The starting design is an antibody Fv lying across the strands of a DUF7718 domain-containing protein.

Target: MRITKERIWVHKNEVLDSIEVLEGNKIQFFSYTYKVLSEGSWVPLVRFDNWEIGPHFDKYDENGSLLEQKPCPKKSLKQVAGLVKEFRKNLLTMDISAL

Starting design: VH: EVQLVESGGGLVQPGGSLRLSCAASGFTSNLYVTNWVRQAPGKGLEWVGEIWVLGDSSTTHYAESVKGRFTISRDDSKNSLYLQMNSLKTEDTAVYYCARQDFDPIDPFSEESQQFPWGQGTTVTVSS VL: DIVMTQTPLSLSVTPGQPASISCKSSQSLQHRENIQALNWVLQKPGQSPQRLIYEASNRDSGVPDRFSGSGSGTDFTLKISRVEAEDVGVYYCMQTLDLLTFGQGTKLEIK

The two are predicted to dock like this:
């Protein structure tokens, strides 16, 4: 197995952090976390991962508290990066399952 | 304050069996890889096998020289990994180390996620 | 398997003098934007191995800045700008791109 990590700068002080665990060409685990820099700390706002319960997304408030968790179709890092770039204007109201 | 401690080494005859333990403490991740690495007397480091722990699931891989004879398993209740060694040969004589790399799925770039500790090693001697 | 080849296999160095160790891999260790899955490990006499350098050029915590790593793709170098007595031991390059494989080791001695 191998691991890949990437930090994608979506905007100043806004990143999409990626970790993937692969066996051959198959992703066994992924976590894509959109974060904003607030008061010296990276605060997660939206996360896509398949950790433990299958593909899902999580939304967080500005204090890092979980607001919403629901299943979604598996998405690639490129798809999530595109969604995050559109999401940032409507952080709490975007329905990413419709995209 | 992360620590790995190997144990279970000893003297065994060819064809015998031995189980090594790798006890982990101070780790907080459930996404990690632990490698077994051995060093024969006066020789370099040789990879033996790995276990990837992905929460409740795990995946193992082995060096060709030990495949079918060695098995890595986990015991979460003891924060321990085991290397079961069967059909031992004189060429399996070595100091055996475990080495662990943890990954943080939320902050994969943190300094704490960059640690790669090794244990102190445990000695296996296969001799008639 | 990714094969790692180290040169030289031994060095005898006068204290205060530089040392350089080369490592070549059988395939590229690069996996994103010049991230290299190449590490340097030191085993001091009577001790277990410990990592010094990760991602080809990043020093682990507590590693003196006289140690530097460089290289990309298949060719990597570890340099010690001024060798000290505490630097004796065996140096291994170790790749983490796919499984874990090591160079043969380079024994560093003080003369």
């Amino acid at each position: 197995m191998r691991i890949t990590k990437e930090r994608i700068w979506v905007h100043k002080n806004e990143v999409l952090d990626s970790i993937e665990v692969l066996e051959g060409n198959k992703i066994q685990f992924f976590s894509y976390t959109y974060k904003v820099l607030s008061e010296g700390s990276w605060v997660p706002l939206v996360r896509f991962d398949n950790w433990e319960i299958g593909p899902h997304f999580d939304k967080y408030d500005e204090n890092g508290s979980l607001l919403e968790q629901k299943p979604c179709p598996k998405k690639s890092l490129k798809q999530v990066a595109g969604l995050v770039k559109e999401f940032r204007k409507n952080l709490l109201t975007m329905d990413i399952s419709a995209l | 304050e992360v620590q790995l401690v190997e144990s279970g080494g000893g003297l065994v005859q060819p064809g015998g069996s031995l189980r090594l333990s790798c006890a982990a403490s101070g780790f907080t991740s459930n996404l990690y890889v632990t490698n077994w690495v051995r060093q024969a007397p006066g020789k370099g480091l040789e990879w033996v096998g790995e276990i990837w722990v992905l929460g409740d699931s795990s995946t193992t891989h082995y060096a060709e020289s030990v495949k079918g004879r060695f098995t890595i398993s986990r015991d979460d209740s003891k924060n321990s990994l085991y290397l079961q060694m069967n059909s031992l040969k004189t060429e399996d004589t070595a100091v055996y180390y475990c080495a662990r790399q943890d990954f943080d799925p939320i902050d994969p770039f943190s300094e704490e996620s960059q640690q790669f500790p090794w244990g102190q090693g445990t000695t296996v001697t296969v001799s008639s | 398997d990714i094969v790692m080849t180290q040169t030289p296999l031994s060095l005898s160095v006068t204290p205060g003098q530089p040392a350089s160790i080369s490592c070549k891999s059988s395939q590229s260790l690069q996996h994103r934007e010049n991230i290299q899955a190449l590490n340097w490990v030191l085993q001091k006499p009577g001790q277990s191995p410990q990592r010094l350098i990760y991602e080809a050029s990043n020093r682990d915590s507590g590693v003196p800045d006289r140690f530097s790593g460089s290289g990309s793709g298949t060719d990597f170098t570890l340099k010690i700008s001024r060798v000290e007595a505490e630097d004796v031991g065996v140096y291994y390059c170790m790749q983490t791109l796919d499984l874990l494989t090591f160079g043969q080791g380079t024994k560093l001695e003080i003369k």

The heavy-chain CDR3 loop covers target Lys5, Ile19 and Ser31, while CDR1 meets Trp51 and CDR2 meets Met1 and Val21. Light-chain CDR1 sits beside Thr4 and Glu6. Residues without a chain label are the target's, and numbering is sequential along each chain. Every structure and binding outcome here is computed, not measured. Each round modifies the baseline, the best design so far.

Q: Heavy-chain Ile106 touches Arg47 and hydrogen-bonds to Lys35. Light-chain His31 touches Thr4, and light-chain Arg32 forms salt bridges with Glu6 and Glu20. Good or bad for binding: heavy-chain I106Q with light-chain H31N/R32N?

A: Bad, by prediction, and no reliable pose emerges. Losing hydrophobic contact and two salt bridges could explain it.

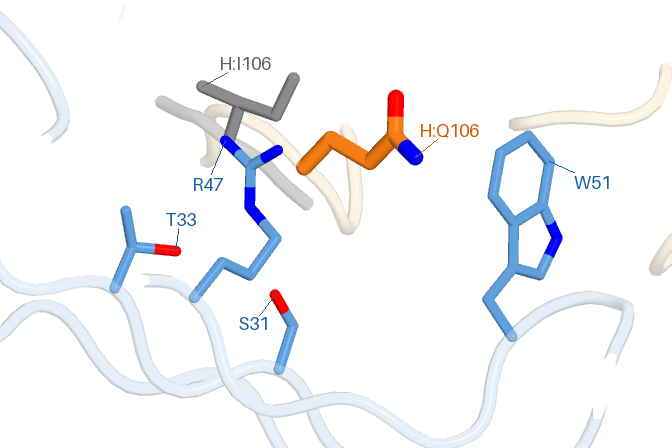
Heavy-chain I106Q, old side chain gray and new orange, near target Arg47 and Trp51 in blue. Each close-up shows one of several predicted models, with close polar atoms joined by dashes; a bond that most other predictions lack is treated as absent in the text.

Q: Heavy-chain Pro105 and heavy-chain Pro108 hydrogen-bond through their backbones to Ser31 and Lys5, respectively. What is the expected binding outcome of heavy-chain P105G/P108A?

A: Probably greatly diminished binding, with the pose uncertain. Removing both rings may leave the loop too flexible.

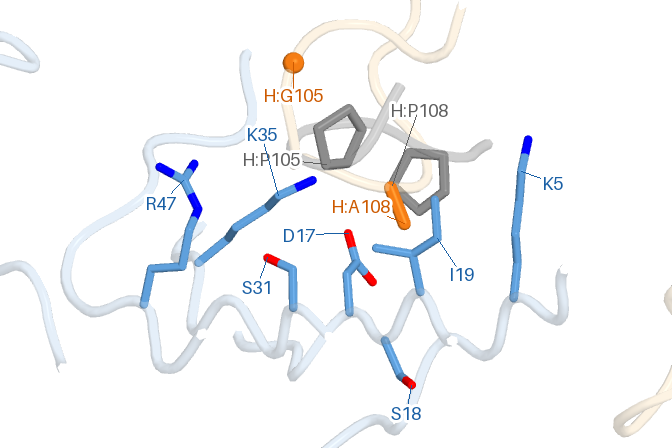
Heavy-chain P105G/P108A with Lys5, Ile19 and Ser31.

Q: Heavy-chain Trp52 rests against Met1, Arg2 and Val21, and light-chain His31 against Thr4. What do heavy-chain W52I and light-chain H31Q mean for target engagement?

A: Probably much stronger engagement, making this the baseline. Heavy-chain Ile52 touches only Met1, while light-chain Gln31 keeps Thr4 and hydrogen-bonds to the Ile3 backbone. Elsewhere, bonds to Lys5 and Arg2 appear and one to Glu23 goes. Less bulk and a well-placed amide may seat the antibody better.

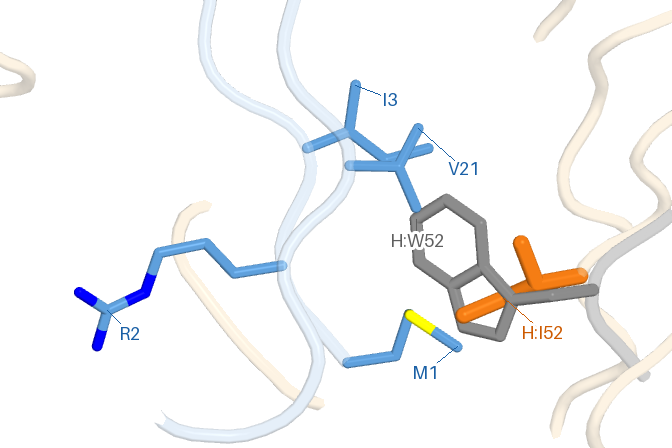
Heavy-chain W52I with Met1, Arg2 and Val21.

Q: Heavy-chain Ile52 touches Met1, and heavy-chain Asp107 pairs with Lys35 near the like-charged Asp17. Which label fits heavy-chain I52D/D107E: beneficial, detrimental or neutral?

A: Strongly detrimental in the prediction, with no dependable pose. A carboxylate probably suits the nonpolar Met1 side chain poorly, and the longer acid may misplace the salt bridge.

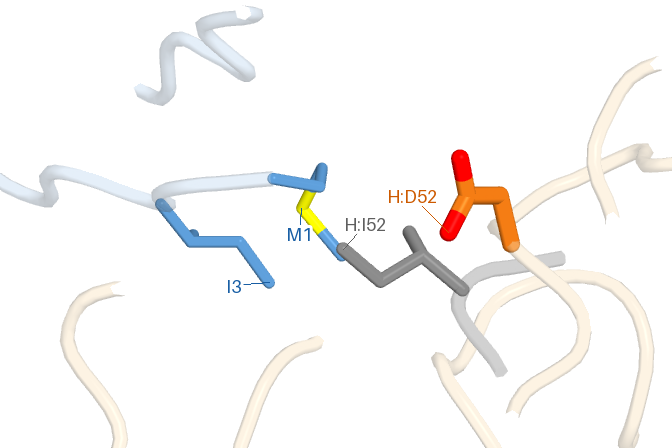
Heavy-chain I52D with Met1 and Ile3.

Q: Heavy-chain Phe103 lies on Ile3 and Ile19, while heavy-chain Pro105 touches Phe29 and bonds to Ser31. Briefly: heavy-chain F103L/P105N and binding?

A: The pair is predicted to impair it severely. The pose is unresolved, but both replacements plausibly reduce hydrophobic cover over the strands.

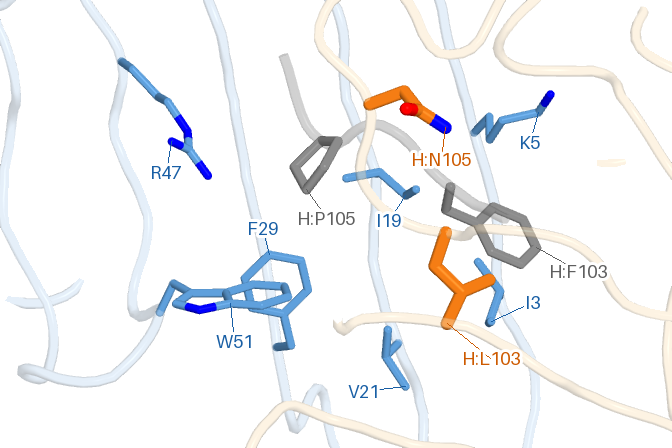
Heavy-chain F103L/P105N, laid onto the baseline's pose, with Ile3, Ile19 and Phe29.

Q: Heavy-chain Ile52 touches Met1, heavy-chain Ile106 contacts Lys35, Pro44 and Arg47, and light-chain Arg32 pairs with Glu6 and Glu20. Should we worry that heavy-chain I52L/I106F with light-chain R32S might wreck binding?

A: No, they are expected to enhance it, and all three enter the baseline. Heavy-chain Leu52 spans Met1, Arg2 and Ile3. Heavy-chain Phe106 lies against Arg47 and Trp51, its backbone bonding to Arg47. Light-chain Ser32 hydrogen-bonds to the Lys5 backbone. Together these gains seem to outweigh the lost salt bridges.

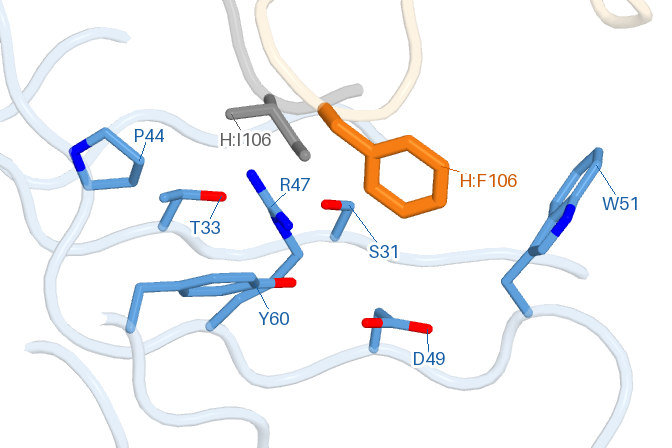
Heavy-chain I106F with Pro44, Arg47 and Trp51.

Q: Light-chain Ser32 bonds to Lys5 and touches Glu6, and light-chain Ile35 leans on both. Good or bad for binding: light-chain S32I/I35V?

A: Very bad, as modelled. Both keep Glu6 but lose Lys5, presumably because isoleucine has no hydroxyl and valine reaches less far.

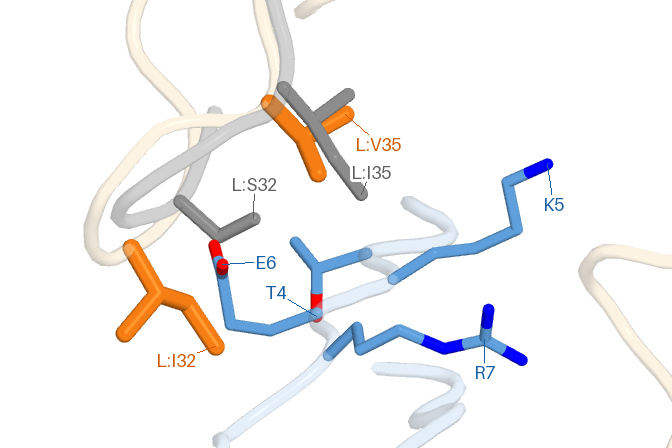
Light-chain S32I/I35V with Lys5 and Glu6.

Q: Heavy-chain Pro105 contacts Phe29 and Ser31, and heavy-chain Pro108 contacts Lys5 and Ile19. What binding outcome should we expect from heavy-chain P105S/P108D?

A: Probably sharply diminished binding, without a trustworthy pose. The loop may loosen, and the added acid may be repelled by Asp17.

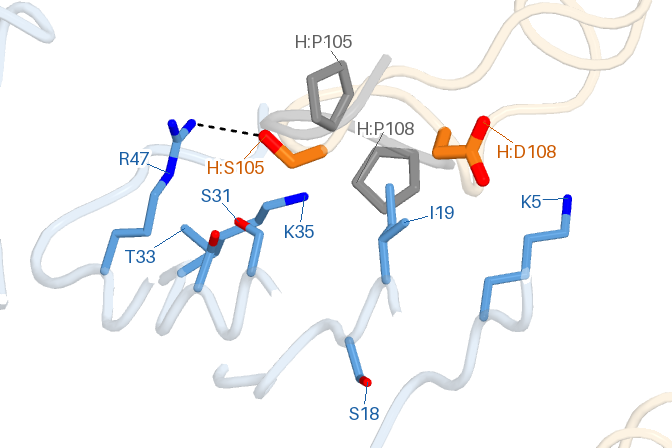
Heavy-chain P105S/P108D with Lys5, Ile19 and Ser31.

Q: Heavy-chain Leu52 covers Met1 through Ile3, heavy-chain Phe103 meets Ile3, Lys5 and Ile19, and heavy-chain Phe106 meets Arg47 and Trp51. How will heavy-chain L52S/F103Y/F106Y affect engagement?

A: Probably weaker engagement. The serine retains only Met1, heavy-chain Tyr103 trades Lys5 for Trp51, and heavy-chain Tyr106 leaves Trp51 and hydrogen-bonds to Glu52. The new bond apparently cannot repay the lost packing.

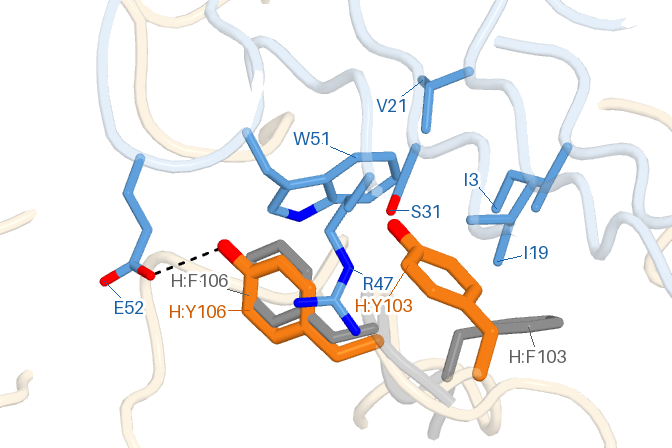
Heavy-chain F103Y/F106Y with Ile19, Trp51 and Glu52.

Q: Heavy-chain Ser58 grazes Met1, and heavy-chain Phe106 rests on Arg47 and Trp51. Is heavy-chain S58F/F106Q beneficial, detrimental or neutral?

A: Predicted to be highly detrimental. Heavy-chain Phe58 finds no stable contact, and the glutamine holds Arg47 but loses Trp51, suggesting that the aromatic contact matters.

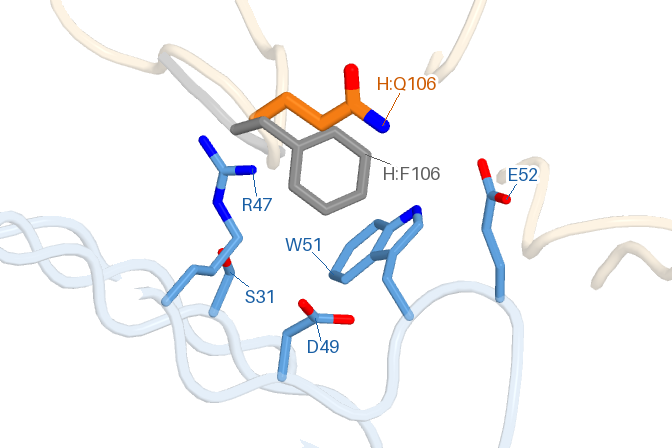
Heavy-chain F106Q with Arg47 and Trp51.

Q: Heavy-chain Asn30 touches Trp51, heavy-chain Asp104 brushes Ile19, and light-chain Ser32 bonds to Lys5. Briefly: heavy-chain N30F/D104A plus light-chain S32D, and binding?

A: Essentially no predicted effect, so the baseline stays. Heavy-chain Phe30 adds Phe29, the alanine makes no lasting contact, and light-chain Asp32 bonds to the Arg7 backbone instead. One backbone bond may substitute for another.

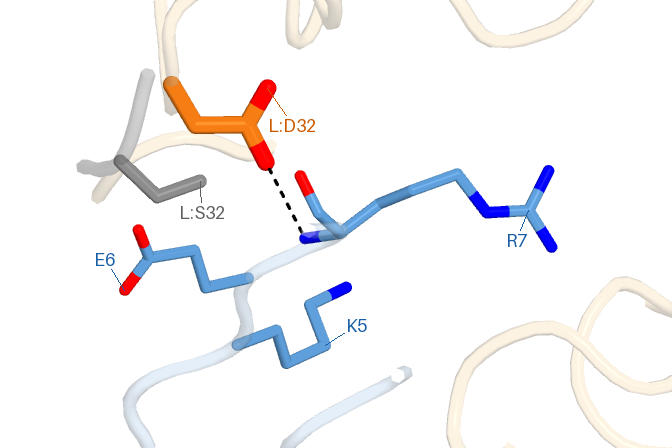
Light-chain S32D with Lys5, Glu6 and Arg7.

Q: Heavy-chain Asp104 skims Ile19, heavy-chain Phe109 covers Lys5, Glu6, Arg7 and Asp17, and light-chain Ile35 meets Lys5 and Glu6. Should heavy-chain D104E/F109L with light-chain I35L worry us?

A: Yes, binding is predicted to worsen. The glutamate has no steady partner, both leucines lose Glu6, and heavy-chain Pro108 loses its Lys5 bond. The leucines may fit this strand less closely.

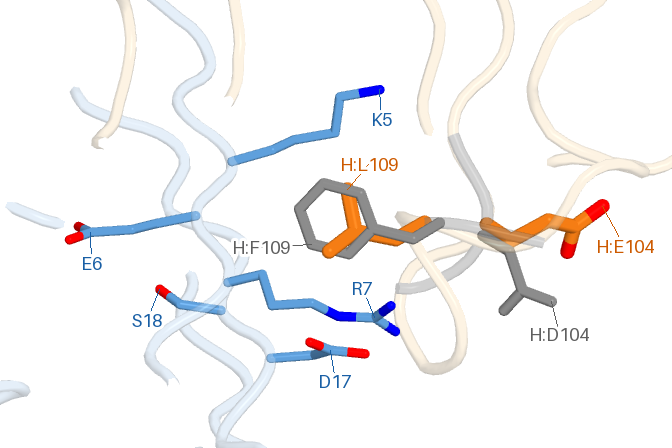
Heavy-chain D104E/F109L with Lys5, Glu6, Arg7 and Asp17.

Q: Heavy-chain Leu54 touches Val21, Phe29 and Trp51, and heavy-chain Pro105 contacts Phe29 and Ser31. Good or bad for binding: heavy-chain L54V/P105A?

A: Bad, according to the prediction. Valine keeps the same partners, alanine exchanges Phe29 for Trp51, and the backbone bond of heavy-chain Phe106 moves from Arg47 to Lys35. Smaller side chains may underfill this patch.

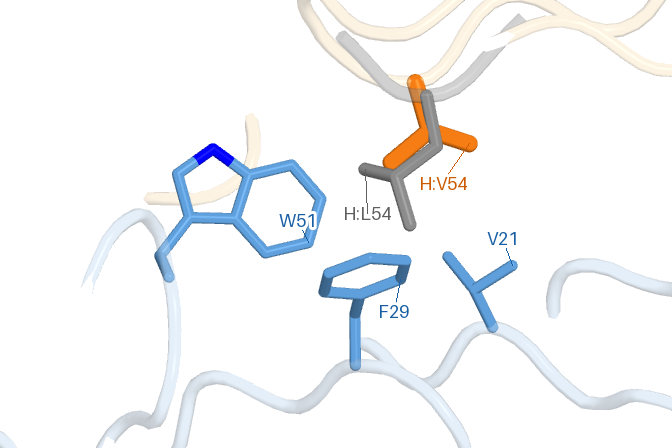
Heavy-chain L54V with Val21, Phe29 and Trp51.

Q: Heavy-chain Val33 just reaches Ile3, heavy-chain Phe103 meets Ile3, Lys5 and Ile19, and heavy-chain Phe109 covers Lys5 through Arg7 and Asp17. What outcome do you expect from heavy-chain V33A/F103Y/F109W?

A: Probably much diminished binding. Alanine loses Ile3 and tyrosine loses Lys5, yet tryptophan keeps its partners and adds a hydrogen bond to Asp17. The contacts do not explain so large a drop.

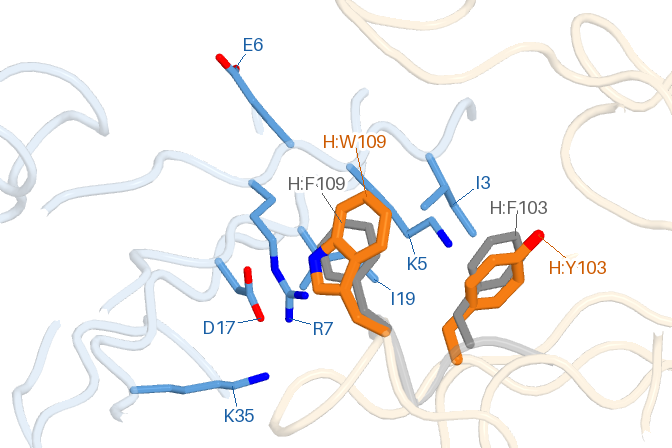
Heavy-chain F103Y/F109W with Ile3, Lys5, Asp17 and Ile19.

Q: Heavy-chain Asn30 touches Trp51, and heavy-chain Pro105 contacts Phe29 and Ser31. What is the consequence of heavy-chain N30M/P105M for engagement?

A: Probably stronger engagement, and this becomes the baseline. Both methionines touch Trp51, heavy-chain Met105 keeps Phe29 and the Ser31 bond, and heavy-chain Phe106 gains Phe29. Flexible nonpolar side chains likely mould well around these aromatic rings.

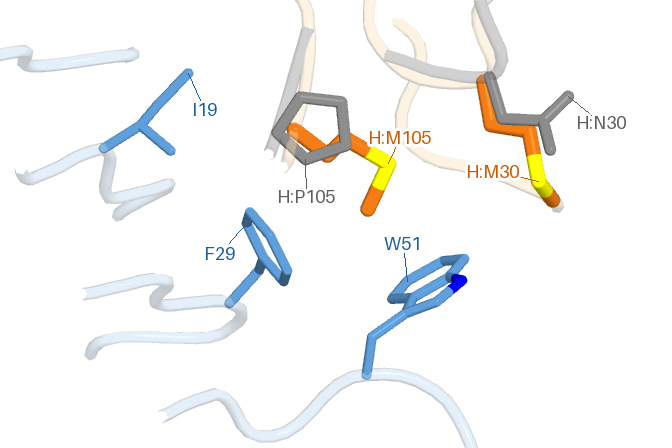
Heavy-chain N30M/P105M with Phe29 and Trp51.

Q: Heavy-chain Val33 grazes Ile3, heavy-chain Met105 contacts Phe29, Ser31 and Trp51, and heavy-chain Phe109 covers Lys5 through Arg7 and Asp17. Beneficial, detrimental or neutral: heavy-chain V33A/M105F/F109L?

A: Severely detrimental, as computed. Heavy-chain Phe105 adds Ile19 and Phe30, but alanine loses Ile3, leucine loses Glu6, and hydrogen bonds to Met1 and Lys5 vanish elsewhere. The leucine repeats its earlier losses and may share the blame.

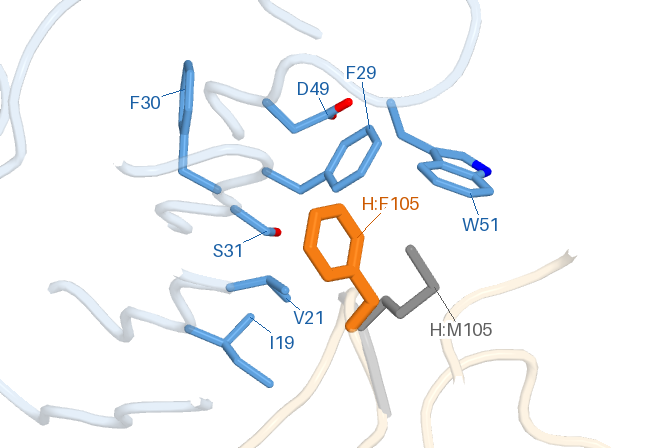
Heavy-chain M105F with Ile19, Phe29, Phe30 and Trp51.

The top-ranked design carries heavy-chain N30M/W52L/P105M/I106F and light-chain H31Q/R32S, and is predicted to bind far better than the start.

Its sequence: VH: EVQLVESGGGLVQPGGSLRLSCAASGFTSMLYVTNWVRQAPGKGLEWVGEILVLGDSSTTHYAESVKGRFTISRDDSKNSLYLQMNSLKTEDTAVYYCARQDFDMFDPFSEESQQFPWGQGTTVTVSS VL: DIVMTQTPLSLSVTPGQPASISCKSSQSLQQSENIQALNWVLQKPGQSPQRLIYEASNRDSGVPDRFSGSGSGTDFTLKISRVEAEDVGVYYCMQTLDLLTFGQGTKLEIK

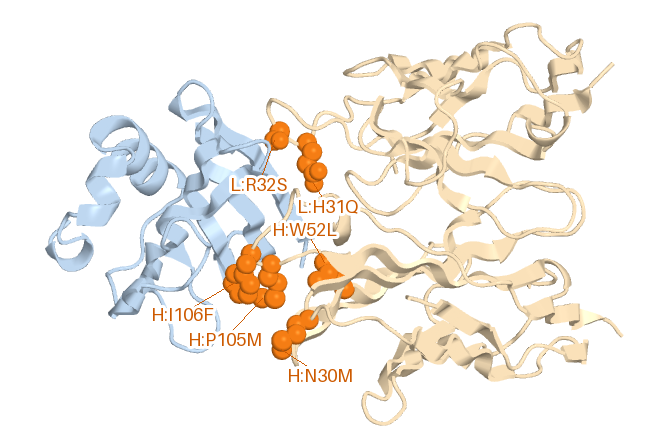
The final complex, target pale blue and binder pale orange, with side chains that differ from the start as orange spheres.

Because replacements came in groups, the preferences of single positions remain inferences. The predictions favor a largely hydrophobic heavy-chain CDR3: phenylalanine at 103 over Ile3 and Ile19, methionine at 105 and phenylalanine at 106 around Phe29 and Trp51, and proline at 108 and phenylalanine at 109 against Lys5. Elsewhere on the heavy chain, they favor methionine at 30 on Trp51, leucine at 52 along Met1 through Ile3, and leucine at 54 on Val21. At light-chain 31 and 32 they favor polar side chains that hydrogen-bond to the target's backbone, with light-chain Ile35 beside Lys5.

They disfavor designs with polar residues at heavy-chain 52, 105 or 106, substitutes for heavy-chain Pro108, resized rings or leucines at heavy-chain 103 and 109, or a nonpolar residue at light-chain 32. An added hydrogen bond appears to help little when existing packing is lost alongside it.